User: The target is a CueP family metal-binding protein from Bacillaceae.

Target sequence: MLRKWIVLLTMSCMIGLIGCSNEETSLSDEEVKTMIHEYSTDQLEATSASVNANQLIVEKDNETMAYDLPEEEFFLSIAPFQNATHPCTYHSLTGCQSELTDTTFDVYIEDADGNIIVNKEMTSFNNGFIDIWLPRNEKFYVTISYQDKEAKAELSTFDDDPTCITTMQLL

Starting minibinder: QEYDGPTSPEALKHDRRQLRRRFKRLGENGGRYNEPFRKFIDVDVDELSDDELRELLREYYREFLRWLRRQRR

Advisor: All structures and changes in binding described here are computed predictions, not measurements.

User: What does Q18W+F64S do to the binder?

Advisor: Gln18, on helix 1, touches the target's Pro87 and Thr167 and hydrogen-bonds to its Cys88 backbone. Phe64, on helix 3, covers target residues Ala84 to His86, Gln97 and Ser98. The variant ranks far worse, with no reliable placement on the target. Tryptophan may crowd its site, and serine probably cannot replace a broad ring.

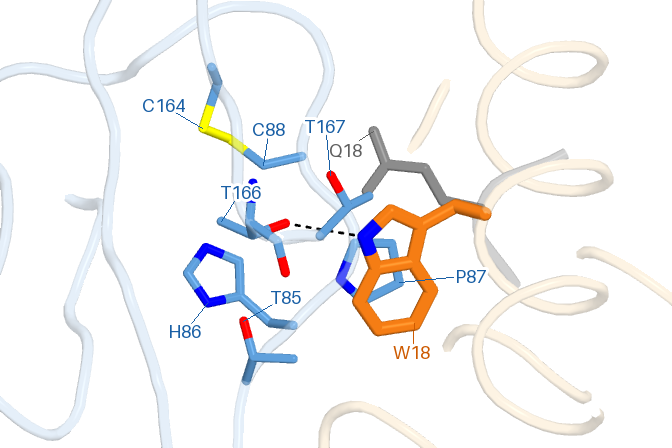
Q18W near target His86, Pro87, Cys88 and Thr167, with the old side chain gray, the new one orange and target residues blue. Throughout, dashed lines are the polar contacts of just the one model drawn; the description keeps to bonds found in a majority of the models.

User: And Y60R+L68E, both on helix 3?

Advisor: Tyr60 lies against target His86 and Pro87, and Leu68 against Gln97, Ser98 and Glu99. Predicted binding is much weaker, and the binding position becomes uncertain. Both mutations put charges on packing surfaces, and Glu68 might repel the target's Glu99.

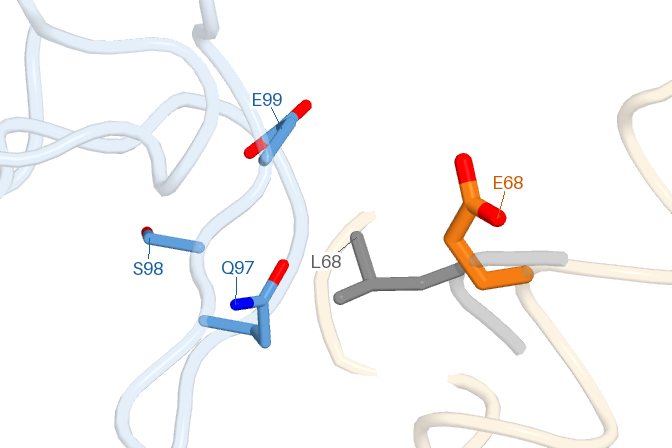
L68E, overlaid on the parent's pose, beside target Gln97, Ser98 and Glu99.

User: What about R22E+W67Y?

Advisor: Arg22, on helix 1, only grazes target Phe81, Ala84 and Thr85, while Trp67, on helix 3, rests on Asn83, Ala84 and Glu99. The modelled interface improves greatly, making this the parent. Glu22 hydrogen-bonds to the target's Thr85 backbone, and Tyr67 to its Glu99. The binder's Arg25 also engages target Phe81, Asn83 and Gln169. These added contacts plausibly explain the gain, though neither mutation can be credited alone.

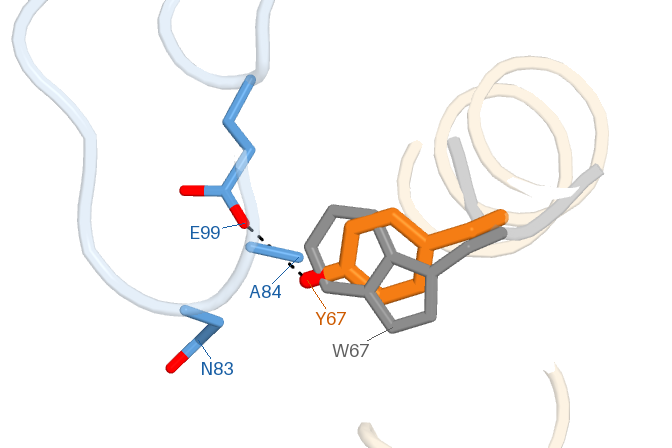
W67Y with target Asn83, Ala84 and Glu99.

User: How does Q18M+E22Y compare with that parent?

Advisor: Gln18 bonds to the target's Cys88 backbone, and Glu22 to that of Thr85. This variant is far less likely to bind, by the model. Tyr22 keeps its bond, but Met18, despite touching target His86, Pro87, Thr166 and Thr167, loses the one to Cys88. Extra packing may be a poor substitute for glutamine's amide.

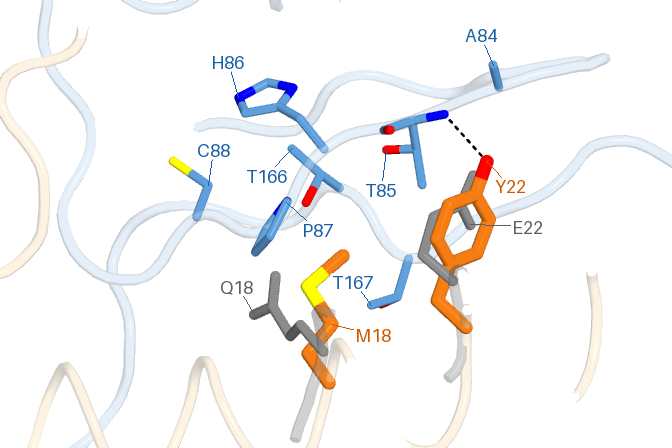
Q18M and E22Y around target Thr85, Pro87, Cys88 and Thr167.

User: What happens with L26F+F64G?

Advisor: Leu26, on helix 1, just brushes target Asn83, whereas Phe64 spans Ala84 to His86 and Ser98. The pair is computed to be strongly unfavorable, leaving no dependable pose. Glycine removes the ring and tends to destabilize helices, so it is the likelier cause.

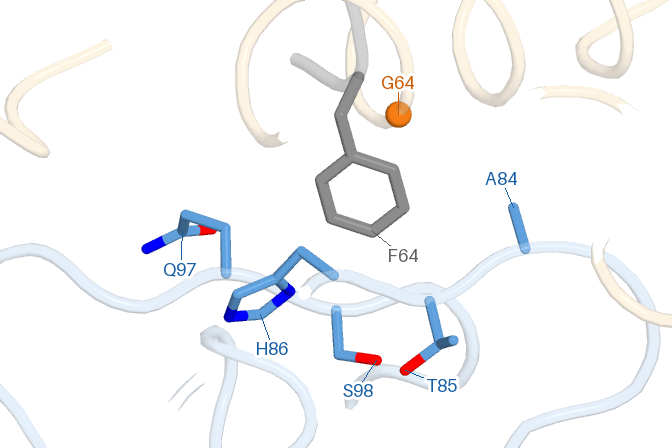
F64G opposite target Ala84, Thr85, His86 and Ser98.

User: And D15M+F64T?

Advisor: Asp15, on helix 1, hydrogen-bonds to target Thr89, and Phe64 covers the patch around His86. The modelled interface deteriorates sharply. Met15 touches target Pro87 to Thr89 without bonding, and Thr64 bonds to the Thr85 backbone but packs only against His86. The binder shifts, and its Glu22 and Tyr60 lose their bonds to Thr85. Threonine is probably too small here.

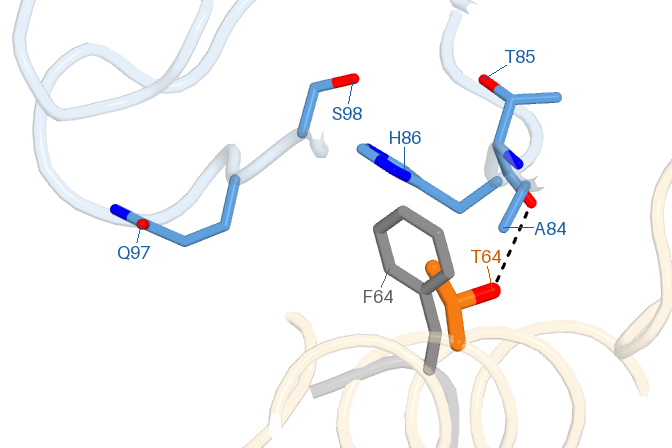
F64T facing target Ala84, Thr85 and His86.

User: What does Y3F+A11F change?

Advisor: Tyr3, in the binder's opening loop, hardly reaches target Pro87. Ala11, on helix 1, sits against Thr89 and Tyr90, its backbone bonded to Thr89. Predicted binding is far weaker. Phe3 remains marginal, while Phe11 keeps only Tyr90, suggesting that its bulk pushes the helix off Thr89.

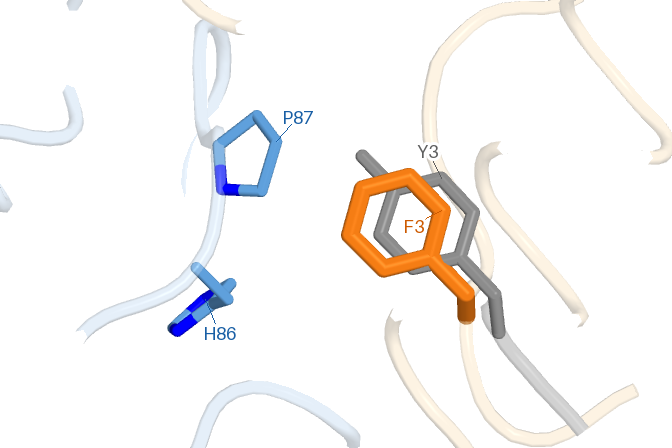
Y3F near target His86 and Pro87.

User: How about D4E+S8T, in that same loop?

Advisor: Asp4 touches target Ser48 and hydrogen-bonds to Ser92, Thr94 and the Gly95 backbone, while Ser8 skims Tyr90. The variant ranks about the same, and the parent stays. Glu4 preserves the Ser92 and Thr94 bonds and Thr8 remains peripheral, so little seems to be at stake in these conservative swaps.

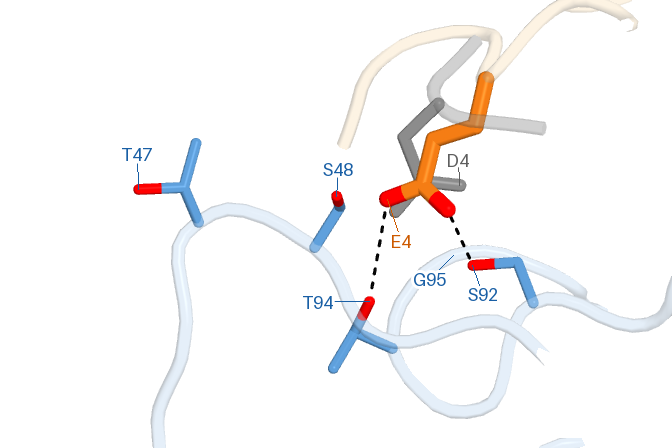
D4E with target Ser48, Ser92, Thr94 and Gly95.

User: What of L57F+F64L?

Advisor: Leu57, on helix 3, meets target Pro87, and Phe64 lies across Ala84 to His86 and Ser98. Predicted binding is essentially unchanged, so neither is kept. Phe57 still meets Pro87, and Leu64 holds all but Ser98. The binder's Tyr3 gains contacts as Asp4 loses some. Leucine apparently supplies enough hydrophobic bulk in this pairing.

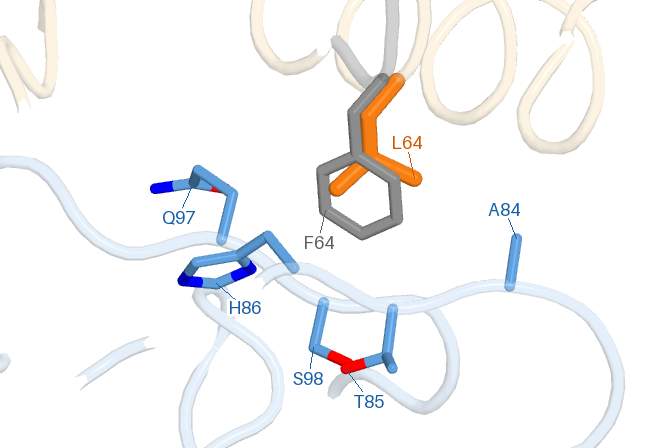
F64L against target Ala84, Thr85 and His86.

User: And A11H+F64L?

Advisor: Ala11 nestles against target Thr89 and Tyr90, and Phe64 against the His86 patch. This combination ranks worse. Leu64 packs as it did alongside Phe57, while His11 touches both neighbors but loses the backbone bond to Thr89. That points toward crowding at position 11, although Phe57 might have been compensating for leucine earlier.

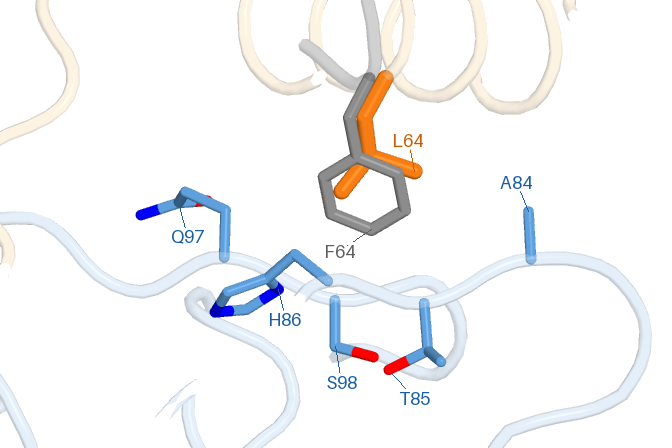
F64L beside target Ala84, Thr85, His86 and Ser98.

User: What does Q18Y+Y61H do?

Advisor: Gln18 bonds to target Cys88, and Tyr61, on helix 3, touches His86 and bonds to the Gly95 and Gln97 backbones. The change is computed to be unfavorable. Tyr18 bonds to the His86 backbone instead, His61 keeps only its packing, and the binder's Glu22 and Tyr60 lose their Thr85 bonds. The larger residue at 18 may disturb the fit along this target loop.

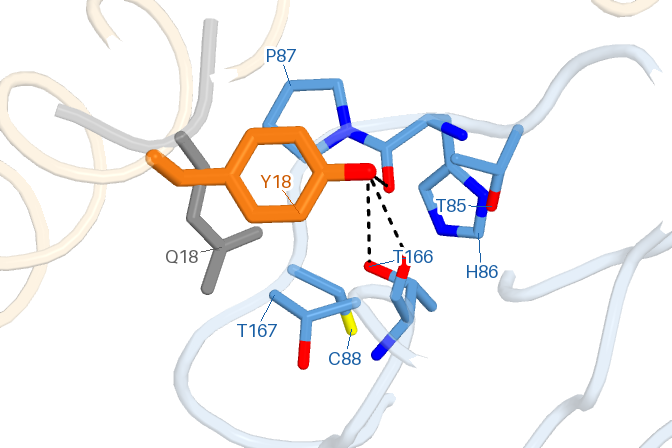
Q18Y among target His86, Pro87, Cys88, Thr166 and Thr167.

User: What about D4S+D15A?

Advisor: Asp4 bonds to target Ser92, Thr94 and Gly95, and Asp15 to Thr89. The variant is less likely to bind, by the model. Ser4 makes no lasting contact, and Ala15 scarcely reaches Pro87 and Thr89. Both side chains are shortened and uncharged, so either set of lost bonds could be responsible.

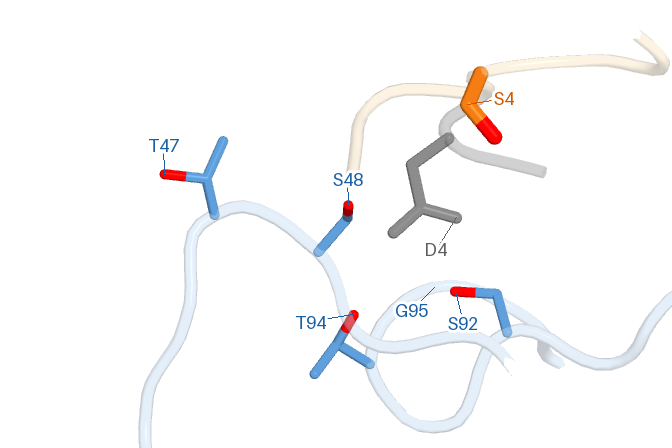
D4S near target Ser92, Thr94 and Gly95.

User: And D15Y+F64Y?

Advisor: Asp15 supplies a bond to target Thr89, while Phe64 supplies packing around His86. The modelled interface deteriorates. Tyr64 retains that packing and adds bonds to target Ser98 and the Ala84 backbone. Tyr15 lies along Pro87 to Thr89 but forms no bond, which makes it the more plausible culprit.

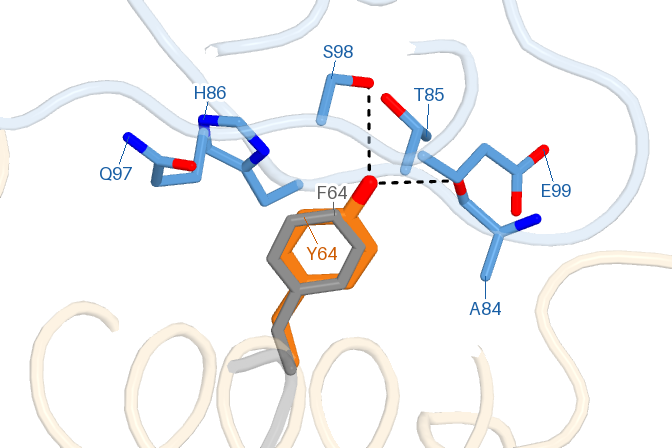
F64Y with target Ala84, Thr85, His86 and Ser98.

User: How does D15E+Y61F fare?

Advisor: Asp15 bonds to target Thr89, and Tyr61 touches His86 while bonding to Gly95 and Gln97. Predicted binding is stronger, and this becomes the parent. Glu15 packs along target Pro87 to Thr89 and bonds to both the side chain and backbone of Thr89. The binder's His14 gains a bond to the Cys88 backbone. Phe61 keeps only His86, so tyrosine's bonds appear dispensable here. Glutamate's longer reach may drive the gain, though the mutations are not separated.

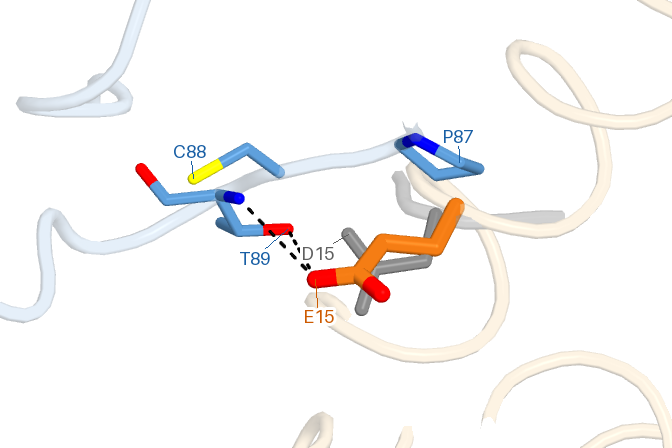
D15E alongside target Pro87, Cys88 and Thr89.

User: What happens with Y60R+Y67Q?

Advisor: Tyr60 covers target His86 and Pro87 and bonds to the Thr85 backbone. Tyr67 touches Ala84 and bonds to Glu99. The variant ranks much worse. Arg60 keeps the bond but loses the packing, Gln67 only grazes Ala84, and the binder's Glu22 comes away from Thr85. Flexible polar chains seem unable to replace this pair of rings.

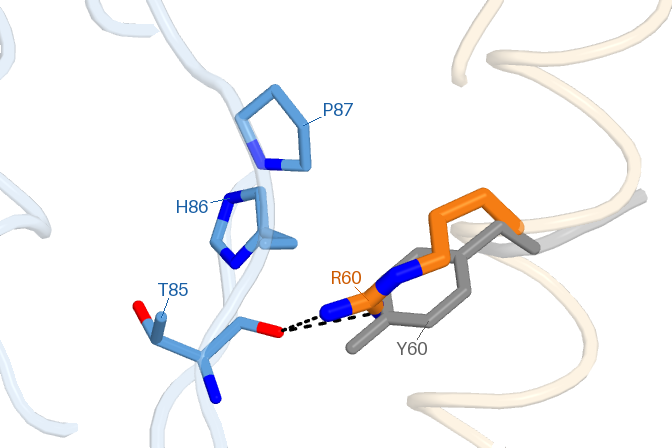
Y60R near target Thr85, His86 and Pro87.

User: And H14R+F64Y?

Advisor: His14, on helix 1, bonds to the target's Cys88 backbone and touches Thr89 and Pro162, while Phe64 covers the His86 patch. The model finds this about as likely to bind, so the parent stands. Arg14 retains only Pro162, and Tyr64 keeps the packing and adds a bond to the Ala84 backbone. Either both mutations are tolerated or they offset each other.

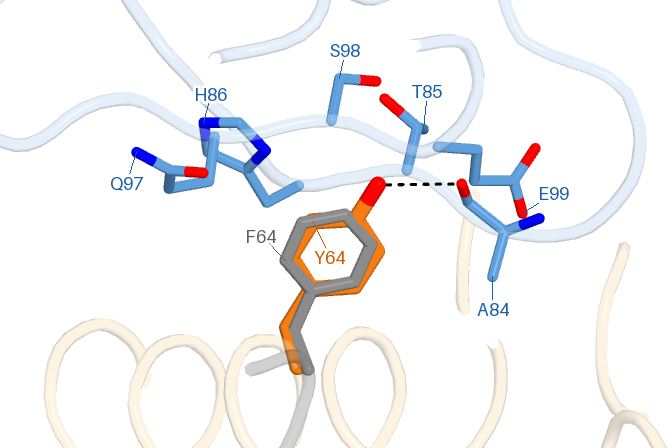
F64Y over target Ala84, Thr85, His86 and Ser98.

User: What about D4N+L57I?

Advisor: In this parent, Asp4 only brushes target Ser48 and Ser92, and Leu57 rests on Pro87. The pair is computed to be roughly neutral and is not adopted. Asn4 has no stable contact, but there was probably little left to lose, and Ile57 offers Pro87 a similar hydrophobic surface.

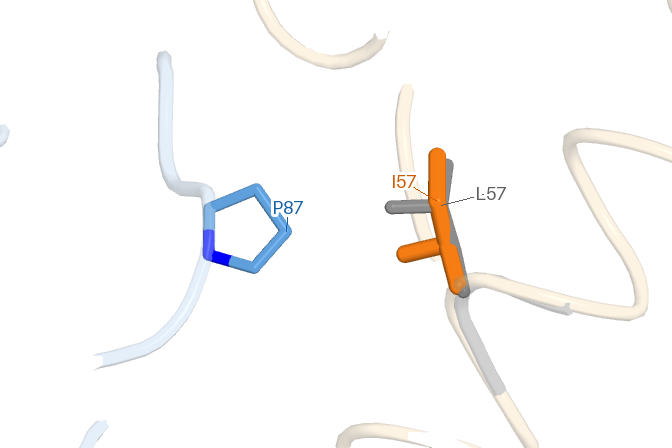
L57I next to target Pro87.

User: Which design is best overall?

Advisor: It is the parent carrying D15E+R22E+Y61F+W67Y, which ranks far better than the start and has a confidently predicted interface.

Its sequence: QEYDGPTSPEALKHERRQLRREFKRLGENGGRYNEPFRKFIDVDVDELSDDELRELLREYFREFLRYLRRQRR

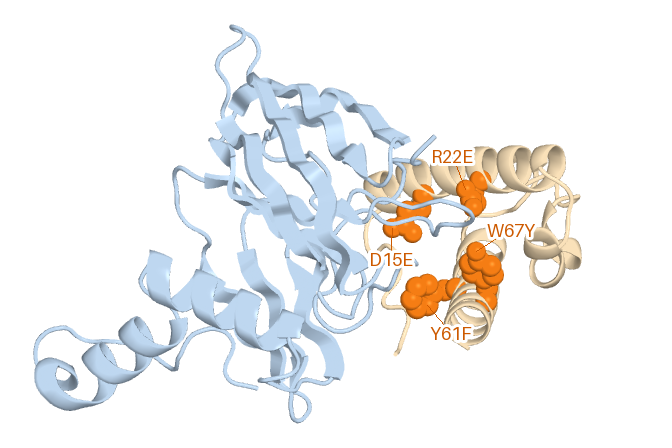
The final complex, with the target pale blue, the binder pale orange and side chains that differ from the start as orange spheres.

User: What does this target want from a binder?

Advisor: The predictions favor gripping the target's loop from Asn83 to Thr89 with hydrogen bonds on one side and packing on the other. On binder helix 1, that means Glu15 for target Thr89, Gln18 for Cys88 and Glu22 for Thr85, supported by Arg25 at Asn83 and a small Ala11.

On helix 3, they favor aromatic rings at 60, 61 and 67, a large side chain at 64 (phenylalanine, with leucine or tyrosine tolerated in some pairings), and hydrophobic residues at 57 and 68. These cover target Ala84 to Pro87 and Gln97 to Glu99. Binder positions 4 and 8 seem to accept conservative changes.

Since every mutation comes paired, the cautions are inferences: avoid small residues at 64, bulk at 11, arginine at 60, glutamate at 68, and replacements at 15 or 18 that give up the hydrogen bonds to target Thr89 and Cys88.